# Nanobody design against a phage tail assembly chaperone-like domain-containing protein

Target sequence: MARPTQDDFAVFTTRPKISTRDNDESSPTFGQRVVRDFTDAEWDDAKASAQYEIDNWDEAQLGRIRGERDYLLQQSDWAINNDSPLSSADQASVTTWRQELRDLPTSEADVADIVIPACPVSGVVDR

Starting nanobody (VHH): QVQLQESGGGLVQPGGSLRLSCAASGTILSPNYPGWYRQAPGKERELVASILKPDIDLYAESVEGRFTISRDNVKNTLYLQMNSLKPEDTAMYYCRDVLLGSWGQGTQVTVSS

Backbone model:
């Protein structure tokens, strides 16, 4: 997974049109979407917003990784409890995988290189 | 792993319409910067449409007024409605989420007279 750069964003690479809802009650197009050029202020704001995403991507990505880790641990609790219907071999595989999840995110790795491991046993999690 | 799967491409006559879909799995599509791109043979991949942020969209000038991007957050799916298709719209169309670093595999759109 690569970090986004300015080259990944339209506002730094092309001159796209902007589409907004017309909220001016006196306008003949009130309530409709209109496609037009950016105003200077909108253009500056769009560039600043894209740059903010670039500058803060690592923190955002860590948040996504932690959220997915926590979800997968919760979704797999049944697989390793006392009443699990899984075989001993499958439970061992899930236990190992769950430890890999608990070790995320690793402090050593470039955030862009962190990969959430897939569950080795089908049907344990929904994704 | 985030996965994006495009569908809805095909062969269509000039003036016709198609609706492309991009179903996301493994995470939720970003509220900002998911989009559609296209690449014709021998050309660079180019922006078609993108969601800048909720309720605000971007379009390439070449598709202005003909194409509409939208999303369904319940289905975690991005759409591109393509109307008034022209032979110049012939390309492989790709879905992308810039913030998740993900591309789809593409769906072919062919507009032939």
């Amino acid at each position: 997974m690569a970090r986004p750069t300015q080259d990944d964003f339209a506002v730094f690479t092309t001159r796209p049109k902007i589409s907004t809802r017309d909220n001016d009650e006196s306008s003949p197009t009130f309530g409709q979407r209109v496609v037009r050029d950016f105003t200077d202020a909108e253009w500056d704001d769009a560039k600043a917003s894209a740059q903010y995403e670039i500058d803060n991507w690592d923190e955002a990505q860590l948040g996504r990784i932690r959220g997915e880790r926590d979800y997968l641990l919760q979704q797999s609790d049944w697989a390793i409890n006392n009443d699990s219907p899984l075989s001993s071999a499958d439970q061992a595989s899930v236990t190992t995988w769950r430890q890999e999840l608990r070790d995320l995110p690793t402090s050593e790795a470039d955030v862009a290189d962190i990969v959430i491991p897939a569950c080795p046993v089908s049907g344990v999690v929904d994704r | 792993q985030v996965q994006l799967q495009e569908s809805g491409g095909g062969l269509v006559q000039p003036g016709g319409s198609l609706r492309l879909s991009c179903a996301a799995s493994g995470t939720i599509l970003s509220p900002n910067y998911p989009g559609w791109y296209r690449q014709a043979p021998g050309k660079e991949r180019e922006l078609v449409a993108s969601i800048l942020k909720p309720d605000i969209d971007l379009y390439a000038e070449s598709v202005e007024g003909r194409f509409t991007i939208s999303r369904d957050n319940v289905k975690n799916t991005l759409y591109l409605q393509m109307n008034s298709l022209k032979p110049e719209d012939t390309a492989m169309y790709y879905c992308r989420d810039v913030l998740l670093g993900s591309w789809g595999q593409g769906t072919q759109v062919t507009v032939s007279s």

The site spanned a target strand and neighbouring helices and loops. Binder CDR2 paired with the strand at K17 and S19 and covered the target's hydrophobic P16, I18 and F38. Binder Y33, in CDR1, lay against target F9 and A50, while CDR3 met target D8, F9, E53, W57 and R64.

Every structure and outcome here was computed, with no affinity measured. Numbering runs sequentially along each chain, without an antibody scheme. Each mutant was compared with its parent, the best design at that point.

## 1. K53R and L99N

K53R with L99N was predicted to destabilize the complex greatly, so the starting design remained the parent. Binder K53 had no steady contact, whereas L99 rested on target F9 and E53 and hydrogen-bonded through its backbone to target W57 and R64. Polar asparagine probably suited the phenylalanine ring poorly, but the mutant could not be placed reliably and K53R may have contributed.

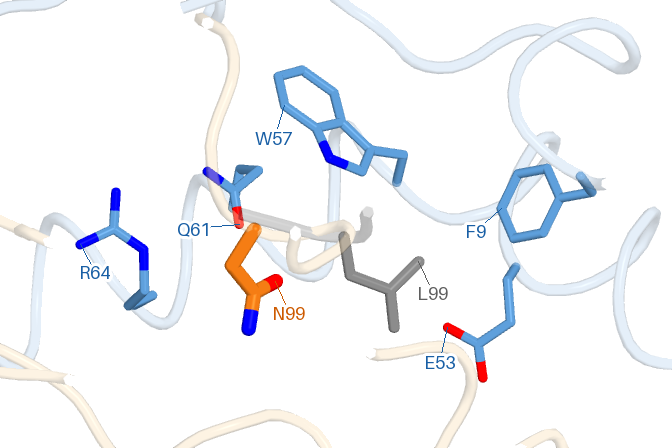
Binder L99N near target F9, E53, W57 and R64, with the old side chain gray, the new one orange and target residues blue. Dashes in these pictures mark polar contacts in a single prediction; some don't hold up in repeat predictions, and the text doesn't count them.

## 2. I28K and G101R

I28K with G101R was predicted to strengthen binding, and both were carried forward. Binder position 28 made no lasting contact before or after. At 101, where glycine had also made none, arginine lay against target M1, P4, W57 and A112 and hydrogen-bonded to the backbones of M1 and A112. Its long stem and hydrogen-donating tip plausibly explain the gain, although it was not tested alone.

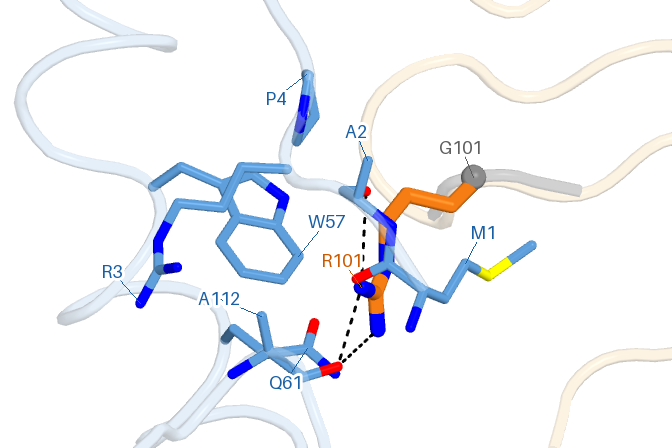
Binder G101R among target M1, P4, W57 and A112.

## 3. D55I and V98L

A large predicted loss followed D55I with V98L, and neither was kept. Binder D55 had formed a backbone hydrogen bond to target R33, and binder V98 had sat against target D8 and F9. No dependable pose emerged. Removing an acid near arginine or crowding the valine's space could each have mattered.

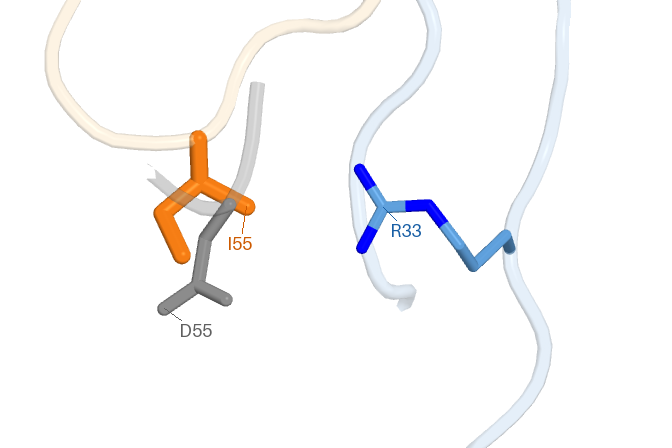
Binder D55I beside target R33, overlaid on the parent's pose.

## 4. Y33F and I56V

Y33F with I56V was expected to hurt badly and was dropped. Binder F33 still touched target F9 and A50 but lacked the hydroxyl for bonding to the A50 backbone. Binder V56 kept target I18 and exchanged T20 for F38. Binder R101 also gave up both bonds to the target backbone and gained a salt bridge to target D8, so the cost may have spread beyond the mutated positions.

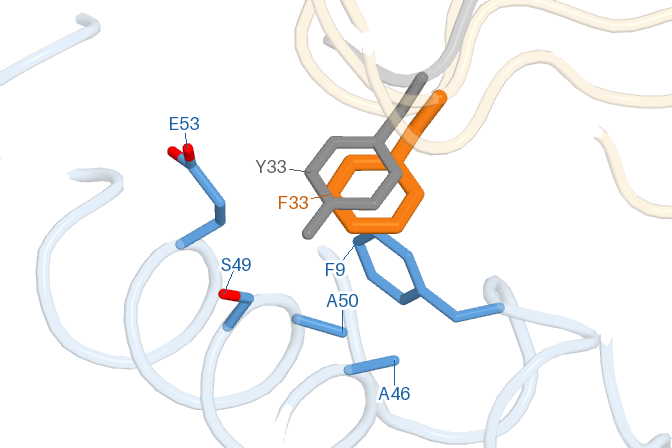
Binder Y33F near target F9, A50 and E53.

## 5. D55I and L58D

D55I with L58D was predicted to be very harmful, leaving the parent unchanged. Binder L58 had nestled against target P16, I18 and F38, where a carboxylate would probably shed water without finding a charged partner. The mutant's placement was uncertain, and losing binder D55 beside target R33 may have added to the cost.

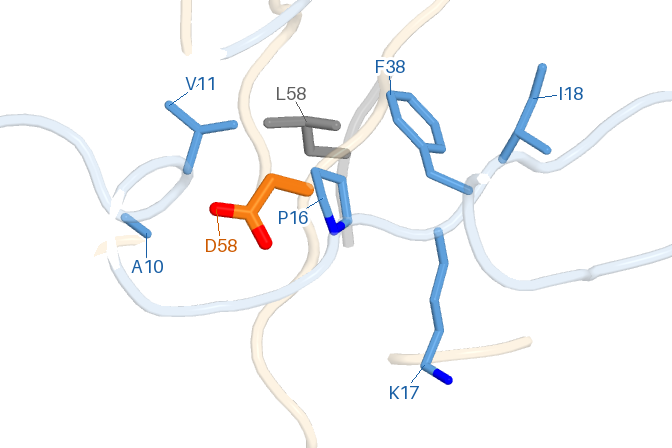
Binder L58D with target P16, I18 and F38.

## 6. L99F and R101S

L99F with R101S was predicted to weaken binding sharply and was discarded. Binder F99 touched target F9, E53 and W57, but its backbone no longer bonded to W57 or R64. Binder S101 only grazed target M1, apparently too short to replace arginine's packing and hydrogen bonds.

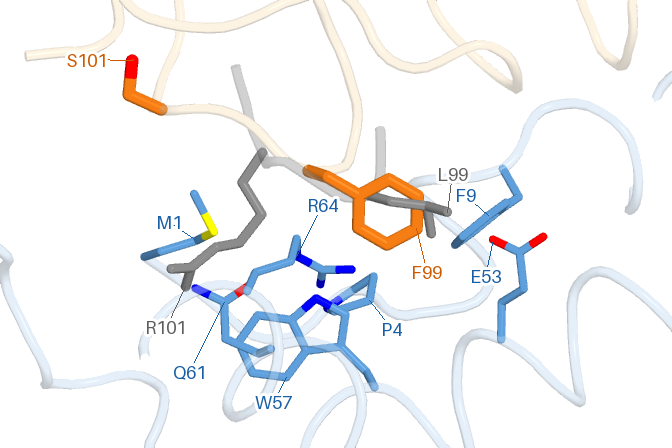
Binder L99F and R101S with target M1, F9, E53, W57 and R64.

## 7. Y33H and L100P

Y33H with L100P brought a heavy predicted loss, and the parent stood. Binder H33 stayed on target F9 and A50 but bonded to E53 instead of the A50 backbone. Binder P100 lost leucine's contact with target R64, and neighbouring L99 lost target F9 and both backbone bonds. Proline's restricted geometry may have distorted CDR3.

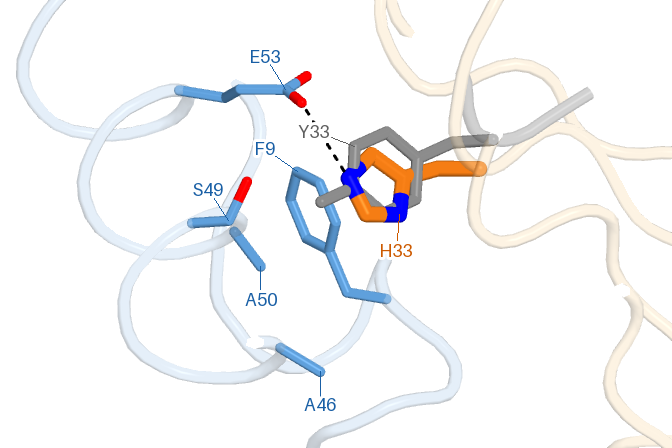
Binder Y33H beside target F9, A50 and E53.

## 8. D57N and Y59R

D57N with Y59R was predicted to destabilize the complex and was not retained. Binder D57 and Y59 had paired backbone to backbone with target S19 and K17, respectively, and D57 had formed a salt bridge with target R33. Neutral N57 lost that bridge and paired with K17 instead, while binder R59 scarcely reached the target. Side chains thus appeared to influence how the strands aligned.

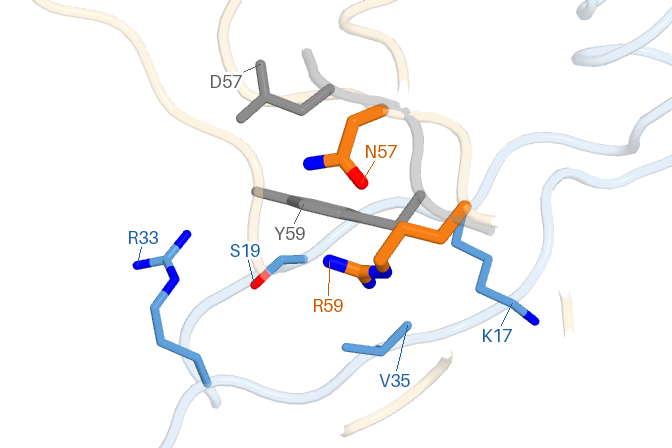
Binder D57N and Y59R along target K17, S19, R33 and V35.

## 9. V98M and L100Q

V98M with L100Q was expected to hurt severely, so both were set aside. The parent's V98 had met target D8 and F9, and its L100 had leaned on target R64. Methionine may have been too long, or glutamine too polar for the arginine's stem, but there was no trustworthy pose to decide between them.

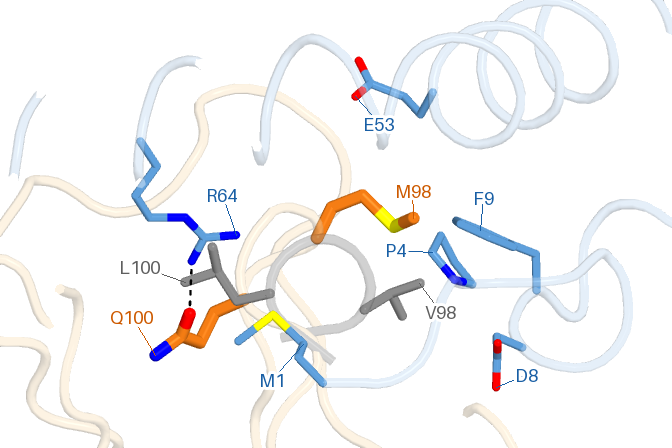
Binder V98M and L100Q with target D8, F9 and R64.

## 10. R96Y and R101E

The prediction for R96Y with R101E was much weaker binding, and the pair was rejected. Binder R96 had held target D8 through a salt bridge and a bond to its backbone, whereas tyrosine merely brushed it. Binder E101 touched target A2 and P4, lost arginine's hydrogen bonds and brought negative charge close to D8. Repulsion probably replaced attraction there.

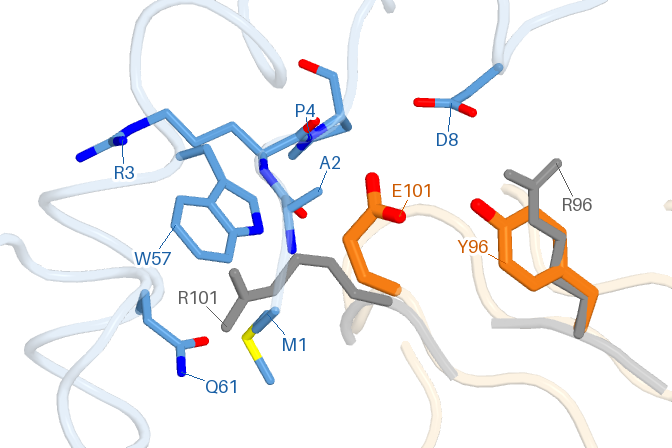
Binder R96Y and R101E around target A2, P4 and D8.

## 11. L58Y and V98L

L58Y with V98L was predicted to be strongly destabilizing and went no further. The nanobody shifted: its Y58 lay on target R33, away from the hydrophobic patch, and its L98 left target D8 and F9. Binder I56 lost target I18, and binder R96 lost its salt bridge. Either larger side chain might have prevented the original fit.

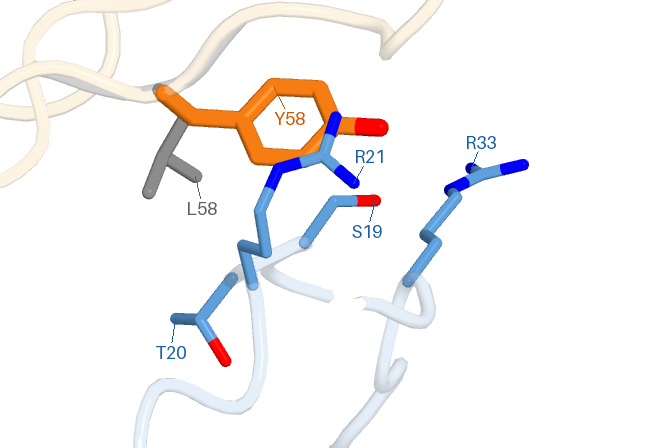
Binder L58Y near target S19, T20 and R33, with the parent overlaid on the new pose.

## 12. I56S and V98L

I56S with V98L gave a large predicted loss, and the parent was retained. Serine removed the hydrocarbon that had covered target I18 and T20, though no reliable pose showed the consequences. All three mutants containing V98L fared badly, which casts suspicion on leucine beside target D8 and F9 without isolating its effect.

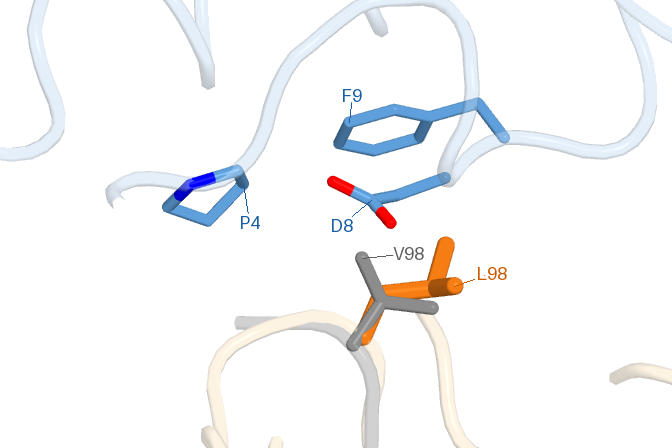
Binder V98L with target P4, D8 and F9, overlaid on the parent's pose.

## 13. G26P and P34V

G26P with P34V was predicted to stabilize the complex, and this mutant became the parent. Binder P26 settled against target R127, which glycine had only skimmed, while position 34 remained without steady contact. Binder Y33 gained target E53 and binder L47 gained target P16, although binder L99 lost its backbone bond to target R64. Proline's added surface, a reshaped CDR1 or both could account for the gain.

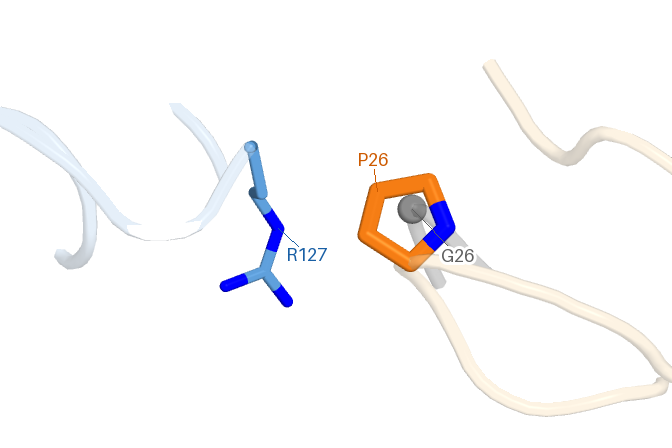
Binder G26P beside target R127.

## 14. L99Y and R101S

L99Y with R101S was expected to hurt greatly and was not adopted. Binder Y99 hydrogen-bonded to target E53 and touched R64, but left F9 and lost the backbone bond to W57. Binder S101 hardly reached target M1 and A2, and binder Y59, R96 and L100 also lost contacts. The new polar bond apparently could not compensate.

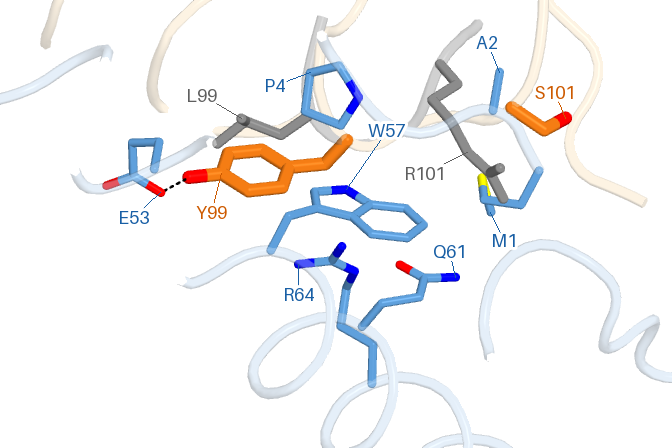
Binder L99Y and R101S with target M1, E53, W57 and R64.

## 15. L58E and R101Y

Binding was predicted to weaken substantially with L58E and R101Y, so neither was kept. Glutamate introduced charge where leucine had covered target P16, I18 and F38, and tyrosine replaced the arginine bonded to target M1 and A112. Both are plausible causes, but the mutant had no credible placement.

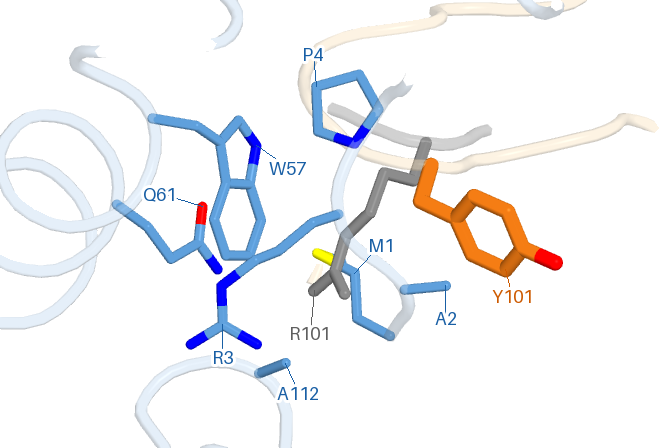
Binder R101Y with target M1, P4, W57 and A112.

## 16. Y33R and L58P

Y33R with L58P was predicted to be highly harmful and was discarded. The binder lost the aromatic ring that had met target F9, A50 and E53, and acquired a proline between its strand-pairing residues D57 and Y59. With the pose unresolved, disrupted packing and pairing remain inferences.

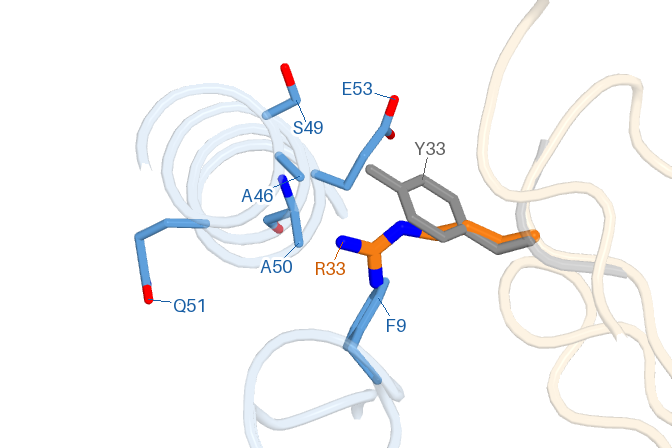
Binder Y33R near target F9, A50 and E53, overlaid on the parent's pose.

## 17. I56D and R101N

I56D with R101N produced a steep predicted loss, leaving the parent in place. Binder D56 touched target F38 instead of I18 and T20, and binder N101 retained only packing against target M1. The nanobody moved, bringing its L52 onto target V11, P16 and F38 but breaking CDR2's backbone bonds to target R33 and S19. Charge near the hydrophobic patch and a shorter reach at 101 may both have contributed.

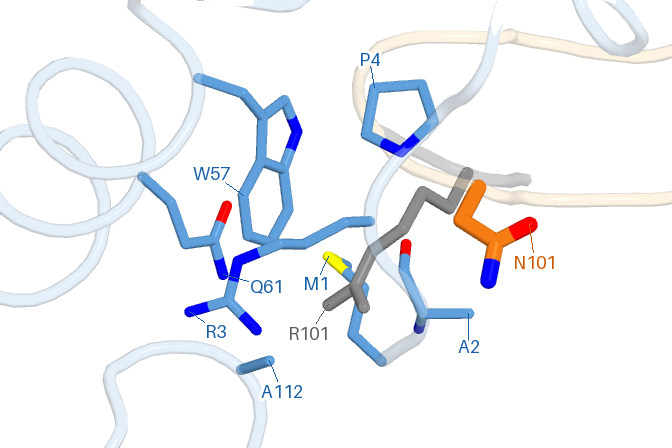
Binder R101N with target M1, P4, W57 and A112.

## The resulting design and what the target wants

Mutant 13 was best overall. It carried G26P, I28K, P34V and G101R and was predicted to bind far better than the starting nanobody, with a confidently modelled interface.

Final sequence: QVQLQESGGGLVQPGGSLRLSCAASPTKLSPNYVGWYRQAPGKERELVASILKPDIDLYAESVEGRFTISRDNVKNTLYLQMNSLKPEDTAMYYCRDVLLRSWGQGTQVTVSS

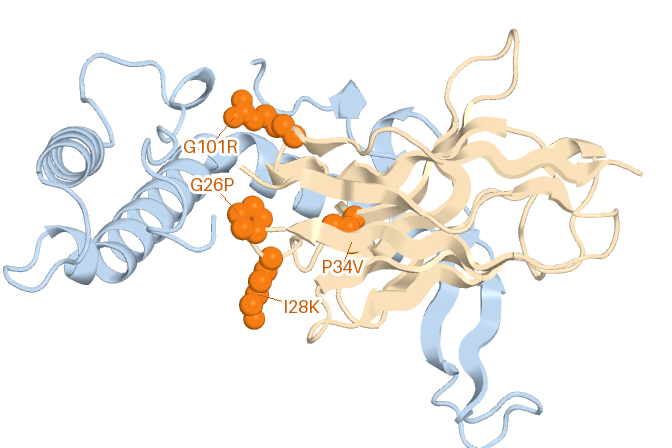
The final complex, with the target pale blue, the binder pale orange and side chains differing from the start as orange spheres.

Because mutations came in pairs, preferences at single positions are inferred. In binder CDR3, the predictions favor arginine at 96 for target D8 and at 101 for target M1, P4, W57 and A112. Between them, they favor a compact valine at 98 and leucines at 99 and 100, covering target F9, E53 and R64.

In binder CDR2, they favor aliphatic I56 and L58 against the patch around target I18, with binder D57 and Y59 maintaining the strand pairing and acidic D55 and D57 facing target R33. In CDR1, they favor tyrosine at 33, for both its ring and its bond to target A50, along with the binder's P26 and V34 pair.

The predictions argue against polar or charged residues at binder 56 and 58, extra bulk at 98, aromatics at 99, proline at 58 or 100, and short or acidic side chains at 101.